An antibody Fv against a Pseudoalteromonas helix-turn-helix protein

A glutamate on one of the target's helices stands out at this site, surrounded by polar groups from both antibody chains. The target is an HTH psq-type domain-containing protein from Pseudoalteromonas, possibly just one domain of it. Every structure and binding outcome here is computed, and none comes from an experiment.

Target sequence: MRSISPTHPLVLEAVHKVLSEQFSISEAAEQYALPKRTLYDAVRLAQAKPKQQSDKLKATKHLLEQHLKEIEQTLRGLQHS

Starting heavy and light variable domains: VH: QVQLVQSGAEVKKPGSSVKVSCKASGGTSSSPTTSWVRQAPGQGLEWMGWILPSYGVANYAQKFQGRVIITADESSNTAYMELNSLKSEDTAVYYCAKIRFRRRYDPDVQNTAGLSIWGQGTMVTVSS VL: DIVLTQTPLSLPVSLGDQASISCRSSQSLVDDDGISYLHWYLQKPGQSPKLLIYKASNRFSGVPDRFSGSGSGTDFTLKISRVEAEDLGVYFCSQRSEGNIFTFGAGTKLELK

Computed backbone of the complex, before any changes:
């Protein structure tokens, strides 16, 4: 099983909540169902460099990749039926 | 507190689509994701996926990938679940549900990590 | 995917009986913080499911203390010390895993003999 990517939209939102002081790292990890280490590392990277616009683009990229995966699975299913 | 109100019951023919809405109102302590869960008559609960409205990103259970589209309209606090190519086995009650988040400065809310906020359910009947 | 197996699927009782429901997970549910993210719900006829027990053993607000949850890792139990009429319905265990993914057990119907 692959770990959740540090660019996963859940991670990006959790980082945002931590940096805006709505949650601690432990609270955000629990509430977003994320590994604490993944969230901790993502928070440290975000503190080094403000990236709000970049996070929106990364989330958009993730969405497009997700759609591509769904299309590929559908095409594979049609080829096997 | 936070309430989830769903759209009304629907009767559909096989091969068609249904789109169920779920409007959140009454508070700010709920989680950012909205999950969809269905239950066929006399059967158990099946998680279908969630939507993260802030990023417009959904995640689907493998069983429903390719047939379900979960979306949200952040401005109206409404989530949507659309199920395509309906079959008779899709006859079920469809629920939206959320985890209730405890914000750092809100001591009256339990931090459960469980689905504690449920819509009233939407019956979708697929019949020929 | 994590599979939850509930036993029994049907549990006939008399009012005042003790009841015990088992939930077994195909994988350990213990997170890196030592917490098992296993939850219990009750669904009464015609109603939405309601959260009873969260994180294996914590009662949700308003849940009577006759309900208790126990277990860790893969084996979990819900107990009702003295069944009341309002406790009848279907009990589901559920897990929440990484990425906010949920799965449910098949349910246990608690019904009168």
């Amino acid at each position: 099983m692959r770990s959740i990517s540090p660019t996963h939209p859940l991670v990006l939102e959790a980082v945002h909540k931590v940096l805006s002081e709505q949650f601690s790292i432990s609270e955000a990890a629990e509430q977003y169902a994320l590994p604490k280490r993944t969230l901790y590392d993502a928070v440290r990277l975000a503190q080094a460099k403000p990236k709000q616009q970049s996070d929106k683009l990364k989330a958009t990229k993730h969405l497009l990749e997700q759609h591509l995966k769904e299309i590929e699975q559908t095409l594979r299913g049609l080829q096997h039926s | 507190q936070v309430q989830l109100v769903q759209s009304g019951a629907e009767v559909k023919k096989p091969g068609s689509s249904v789109k169920v809405s779920c409007k959140a109102s009454g508070g700010t302590s709920s989680s950012p994701t909205t999950s969809w869960v269905r239950q066929a008559p006399g059967q158990g609960l099946e998680w279908m996926g969630w939507i993260l409205p802030s990023y417009g990103v959904a995640n689907y259970a493998q069983k429903f990938q390719g047939r379900v589209i979960i979306t949200a309209d952040e401005s109206s606090n409404t989530a949507y679940m659309e199920l395509n190519s309906l079959k008779s086995e899709d006859t079920a009650v469809y629920y939206c549900a959320k985890i209730r988040f405890r914000r750092r400065y809100d001591p009256d809310v339990q931090n459960t990590a469980g689905l504690s906020i449920w819509g009233q359910g939407t019956m979708v009947t697929v019949s020929s | 995917d994590i599979v939850l197996t509930q036993t029994p699927l049907s549990l006939p009782v008399s009012l005042g009986d003790q009841a015990s429901i088992s939930c077994r997970s195909s994988q350990s549910l213990v997170d890196d913080d030592g917490i098992s993210y296993l939850h219990w719900y009750l669904q009464k006829p015609g109603q939405s499911p309601k959260l009873l027990i969260y994180k294996a053993s914590n009662r949700f607000s308003g849940v009577p203390d006759r309900f208790s949850g126990s277990g860790s890792g893969t084996d979990f139990t819900l107990k009702i010390s003295r069944v009341e009429a309002e406790d009848l319905g279907v009990y589901f265990c559920s897990q929440r895993s990484e990425g906010n993914i949920f799965t449910f057990g098949a349910g246990t119907k608690l019904e009168l003999k």

Numbering is sequential along each chain. The glutamate is target E30, met by heavy N111 and light Y37, K55 and R96. Heavy CDR-H2 covers target P9 through E13, CDR-H3 reaches target Q22 and F23, and light CDR-L3 lies by target I4, A33 and P35. Each trial is compared with the running best, initially the starting design.

In trial 1, is heavy L52I + light E98D + light N100A the better binder? Prediction: no, worse. Heavy L52 rests against target P9, L10 and E13, light E98 hydrogen-bonds to the target I4 backbone, and light N100 only grazes the surface. The variant has no reliable placement, so the loss cannot be traced to one change.

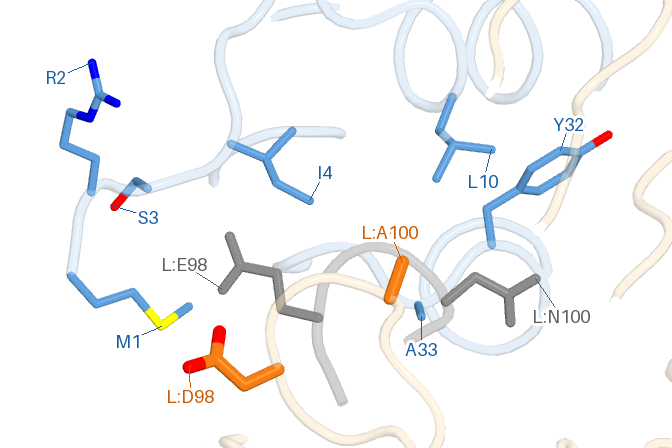
Light E98D + N100A overlaid on the earlier pose near target I4, L10 and A33, with old side chains gray, new ones orange and target residues blue. Each close-up shows one of several predicted models, with close polar atoms joined by dashes; the text goes by what most predictions agree on, which may be fewer bonds.

What does heavy L52D + heavy S54I + light K55L do to binding in trial 2? Prediction: a large decline. The changes put a charge beside nonpolar target P9 and L10, remove the hydroxyl that bonds to target E13, and give up the salt bridge to target E30. Any could be costly, and no dependable pose emerges to separate them.

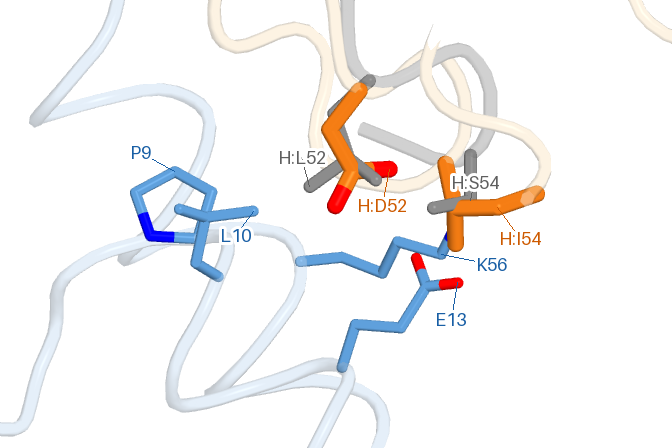
Heavy L52D + S54I overlaid on the earlier pose by target P9, L10, E13 and K56.

Does light G99L, in trial 3, bind more strongly? Prediction: yes, it appears to. Glycine offers only a backbone hydrogen bond to target A33. Leucine keeps it and nestles against target I4, H8 and L10, probably burying nonpolar surface that glycine leaves open. Light Y37 gains a hydrogen bond to target E30, while light E98 loses its bond to target I4. This becomes the running best.

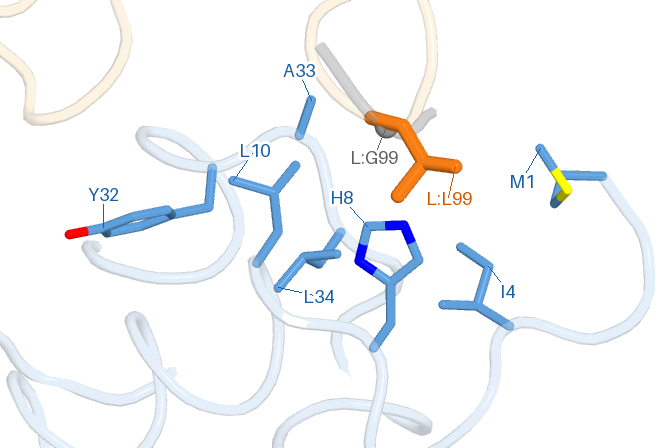
Light G99L among target I4, H8, L10 and A33.

Is heavy F101Y the better binder in trial 4? Prediction: no, comparable. This CDR-H3 phenylalanine lies against target F23, Q31 and Y32. Tyrosine hydrogen-bonds to the target E30 backbone and keeps Q31 but leaves the aromatic residues, and heavy L52 loses touch with target E13. Gains and losses seem to cancel, and the change is set aside.

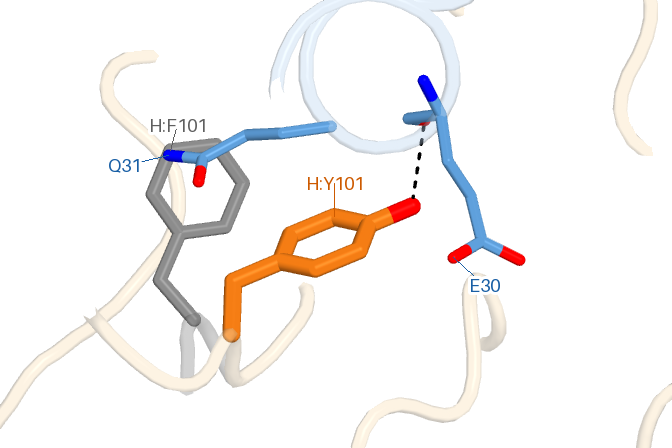
Heavy F101Y near target E30 and Q31, with the old binder overlaid on the new pose.

How does light L99K affect binding in trial 5? Prediction: a large decline. The leucine's contacts with target I4, H8 and L10 give way to an uncertain pose. A plausible reason is that this mostly nonpolar patch offers no partner for a lysine's charge.

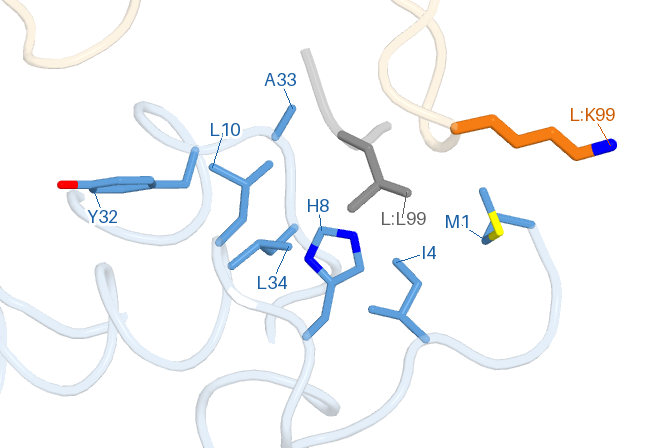
Light L99K overlaid on the earlier pose beside target I4, H8 and L10.

Does trial 6, heavy W50F + light R96K + light E98M, bind more strongly? Prediction: no, far more weakly. Heavy W50 covers target L10, light R96 bonds to the target E30 backbone and leans on A33, and light E98 meets target P35. A smaller ring or a shorter cation might fall short of these partners, but without a credible pose the cause stays open.

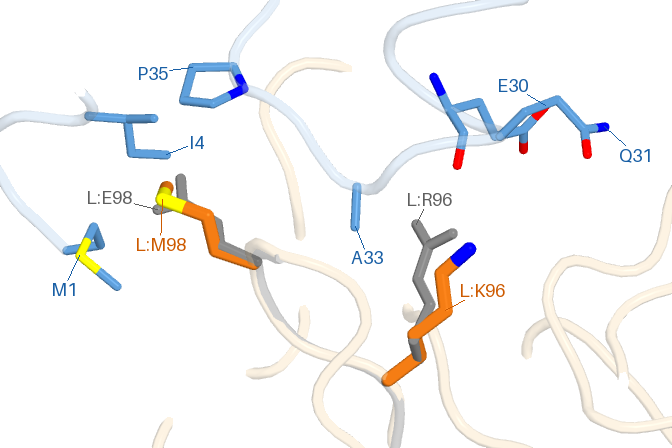
Light R96K + E98M overlaid on the earlier pose near target E30, A33 and P35.

Is light S97D, in trial 7, the better binder? Prediction: no, far worse. The serine only brushes target A33, and the variant cannot be placed with confidence. The contacts do not explain this, though a new charge next to light E98 might disturb CDR-L3.

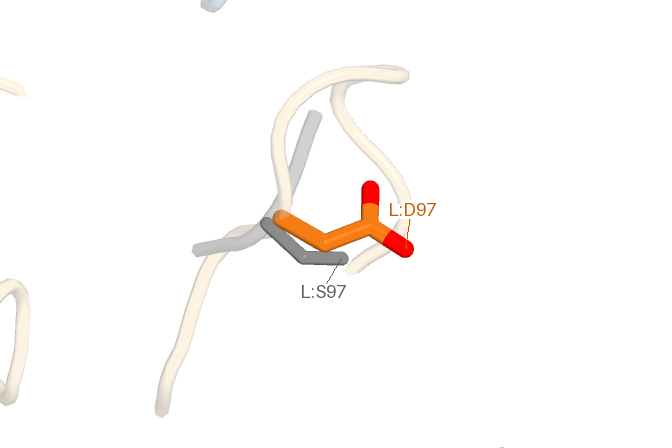
Light S97D overlaid on the earlier pose, with no target residue close enough to draw.

What effect has light N100Y on binding in trial 8? Prediction: essentially none. Asparagine skims target Q31, Y32 and A33, whereas tyrosine presses against them, reaches target L10 and bonds to the Q31 backbone. Heavy L52 loses target E13, so fitting the ring may carry an offsetting cost. The running best stands.

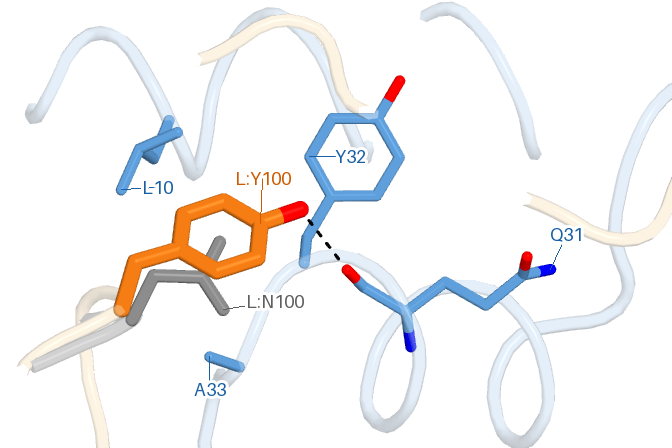
Light N100Y by target L10, Q31, Y32 and A33, with the old binder overlaid on the new pose.

Does heavy L52Y bind more strongly in trial 9? Prediction: no, more weakly. Tyrosine adds hydrogen bonds to target E13 and Y32 but gives up the leucine's contact with target P9. Heavy P32 also parts from target Y32, and heavy Y55 from target L12. The bulkier ring seems to win its bonds at its neighbours' expense.

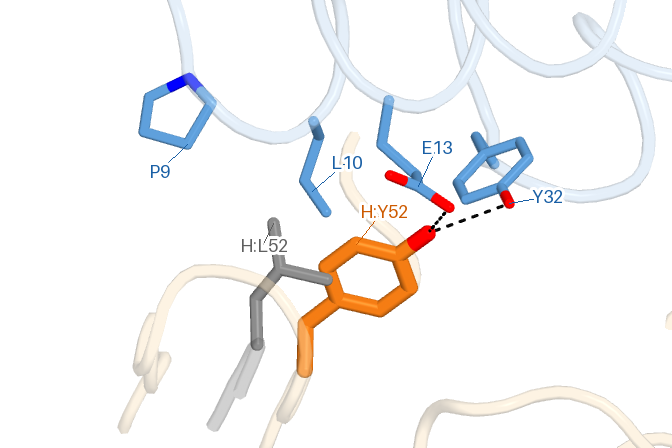
Heavy L52Y among target P9, L10, E13 and Y32.

In trial 10, is heavy I99A + heavy R100P + heavy F101Y the better binder? Prediction: yes, better. Alanine drops a faint contact with target Q31, proline keeps one, and tyrosine retains only target F23. Heavy L52 loses target E13 too, so the contacts do not account for the gain. Proline may help shape CDR-H3, but no change can be credited separately, and F101Y alone was predicted neutral. All three are carried forward.

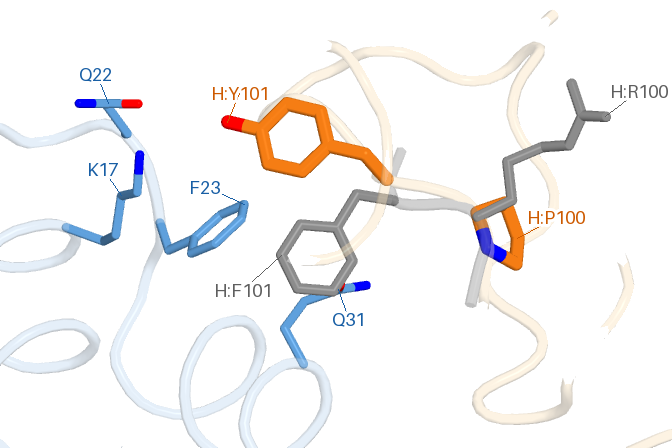
Heavy R100P + F101Y near target Q22, F23 and Q31, with the old binder overlaid on the new pose.

What follows for binding from heavy P32G + heavy S54R + light L99I in trial 11? Prediction: a large decline. Arginine replaces serine's hydrogen bond to target E13 with a salt bridge and bonds to target H16, while heavy L52 regains E13. However, glycine loosens the contact with target Y32, and isoleucine keeps target L10 and the A33 backbone bond but misses I4 and H8. The lost packing may outweigh the polar gains.

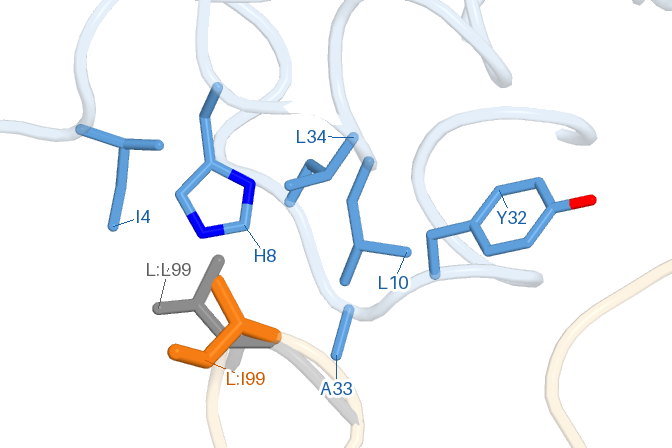
Light L99I near target I4, H8, L10 and A33, with the old binder overlaid on the new pose.

Does heavy Y55E, in trial 12, bind more strongly? Prediction: no, more weakly. The tyrosine lies across target P9, L12 and E13. Glutamate gives up that cover and brings a negative charge close to E13. Repulsion and lost packing probably both count, despite a new contact between heavy P32 and target Q31.

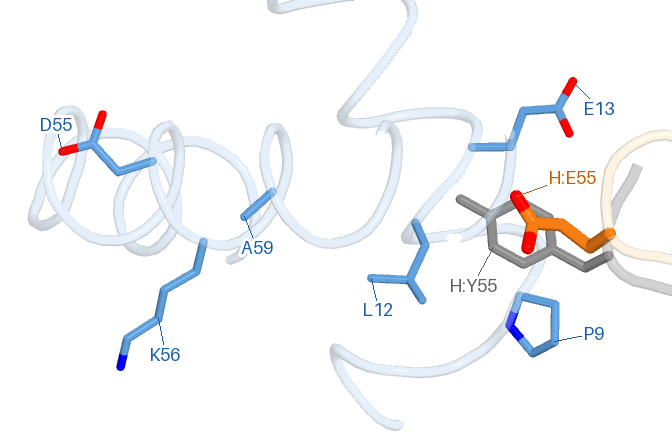
Heavy Y55E beside target P9, L12 and E13.

Is light N100L the better binder in trial 13? Prediction: yes, better. Where asparagine hardly meets target Y32 and A33, leucine settles against both and against target L10, with no contact lost elsewhere. Tyrosine was neutral here on an earlier background, which suggests that a moderate, nonpolar side chain fits best. This is the new running best.

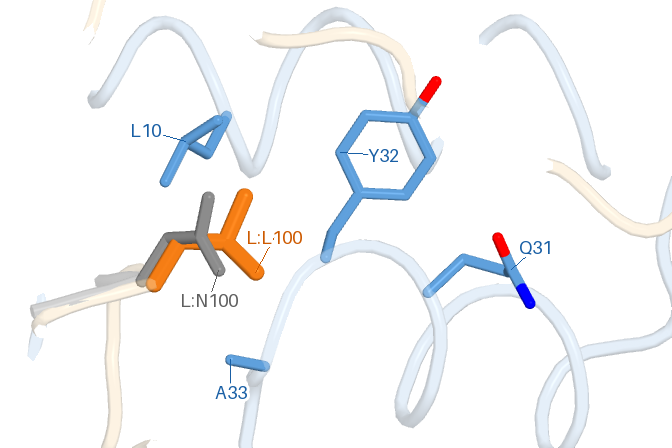
Light N100L against target L10, Y32 and A33.

How does binding respond to heavy Y101K + heavy N111V + light Y37S in trial 14? Prediction: a large decline. Lysine keeps target F23 and adds Q31, but comes near the like charge of target K17. Valine touches target E30 and Q31 without asparagine's hydrogen bond to E30, and serine loses the tyrosine's bond to E30 as well. Stripping that glutamate of partners is a likely cost, which a new contact between heavy V57 and target L63 does not repay.

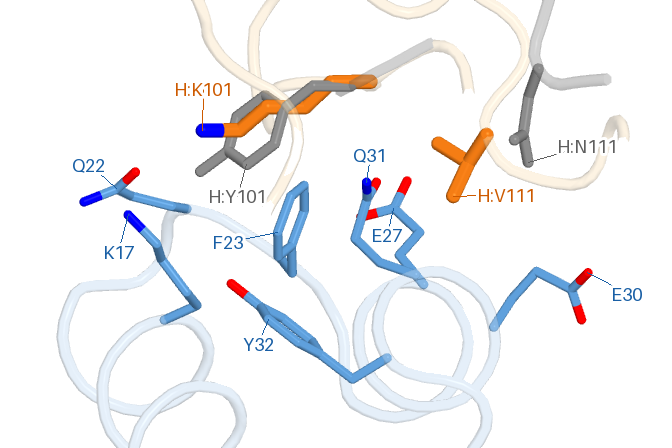
Heavy Y101K + N111V near target K17, F23, E30 and Q31.

Does heavy R104E bind more strongly in trial 15? Prediction: no, it appears comparable. Arginine's link to target Q22 runs backbone to backbone, and glutamate makes no lasting contact. Neither that bond nor the charge seems to matter much, and the arginine stays.

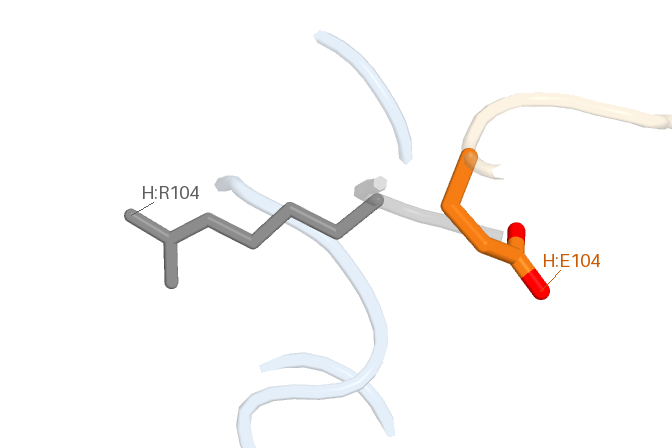
Heavy R104E with the old binder overlaid on the new pose and no target residue close enough to draw.

Is trial 16, heavy G56L + light D33Q + light R96K, the better binder? Prediction: no, far worse. The changes add bulk at a glycine that skirts target L63, remove the charge paired with target K36, and replace the arginine bonded to the target E30 backbone. No trustworthy pose results. R96K also features in trial 6, making it a suspect, but it is never tested alone.

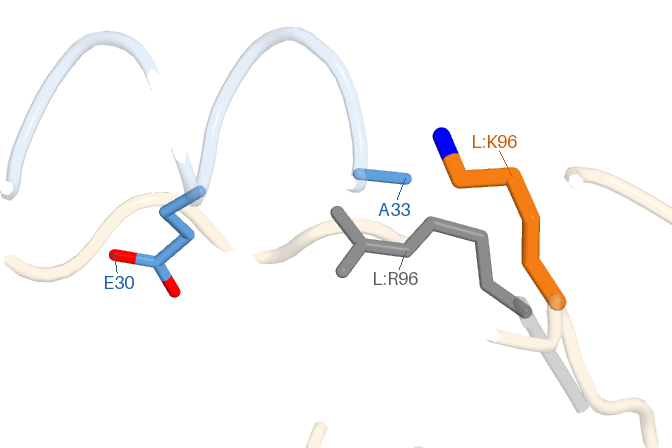
Light R96K overlaid on the earlier pose by target E30 and A33.

What does heavy Y101G + heavy Q110E + light L99D do to binding in trial 17? Prediction: a large decline. The ring against target F23 goes, heavy Q110 has no steady contact to lose, and a charge replaces the leucine beside target I4, H8 and L10. The pose is unresolved and the cause uncertain, though the result echoes light L99K.

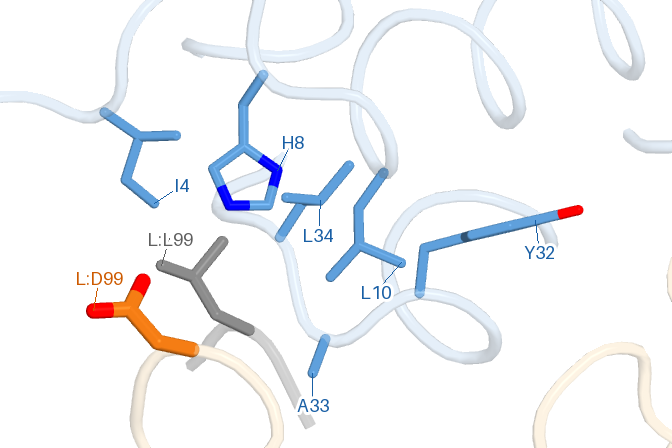
Light L99D overlaid on the earlier pose beside target I4, H8 and L10.

Does light E98D, in trial 18, bind more strongly? Prediction: no, far more weakly. Glutamate rests against target P35, while aspartate, one methylene shorter, only brushes P35 and K36. The pose shifts: heavy P100 gains a backbone hydrogen bond to target Q31, but heavy Y55 leaves target A59 and light Y37 loses its bond to target E30. Length appears to matter even with the charge preserved, which may also bear on trial 1.

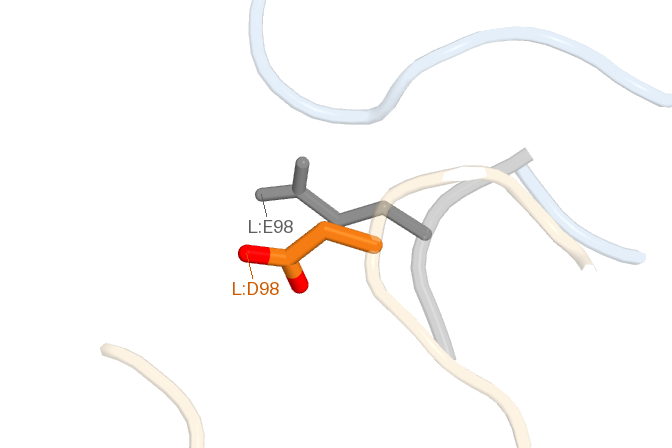
Light E98D with the old binder overlaid on the new pose and no target residue close enough to draw.

The overall best is the design from trial 13, carrying heavy I99A + R100P + F101Y and light G99L + N100L. It is predicted to bind far better than the start, with moderate confidence in the modelled interface.

Final sequences: VH: QVQLVQSGAEVKKPGSSVKVSCKASGGTSSSPTTSWVRQAPGQGLEWMGWILPSYGVANYAQKFQGRVIITADESSNTAYMELNSLKSEDTAVYYCAKAPYRRRYDPDVQNTAGLSIWGQGTMVTVSS VL: DIVLTQTPLSLPVSLGDQASISCRSSQSLVDDDGISYLHWYLQKPGQSPKLLIYKASNRFSGVPDRFSGSGSGTDFTLKISRVEAEDLGVYFCSQRSELLIFTFGAGTKLELK

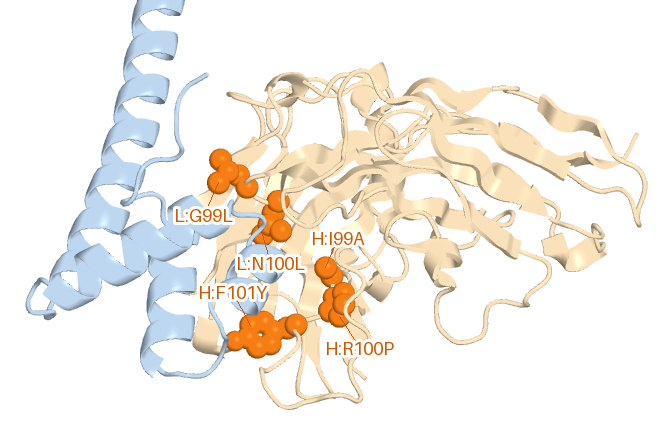
The final complex, target pale blue and binder pale orange, with side chains that differ from the start as orange spheres.

What does this target want from a binder? The predictions favor nonpolar cover around target L10, with leucine at light 99 reaching target I4 and H8 and leucine at light 100 reaching target Y32 and A33. They favor leucine at heavy 52 and tyrosine at heavy 55 over target P9, and glutamate at light 98 against target P35.

With less certainty, since the evidence comes from combined changes, they favor the alanine, proline and tyrosine at heavy 99 to 101, the heavy W50 ring by target L10, and polar partners for target E30 at heavy N111 and light Y37, K55 and R96. Heavy R104 looks replaceable.

The predictions disfavor charge at light 99, aspartate at light 97 or 98, an acid at heavy 55 beside target E13, and a bulky ring at heavy 52. Across these models, an added hydrogen bond brings no benefit when it costs existing packing.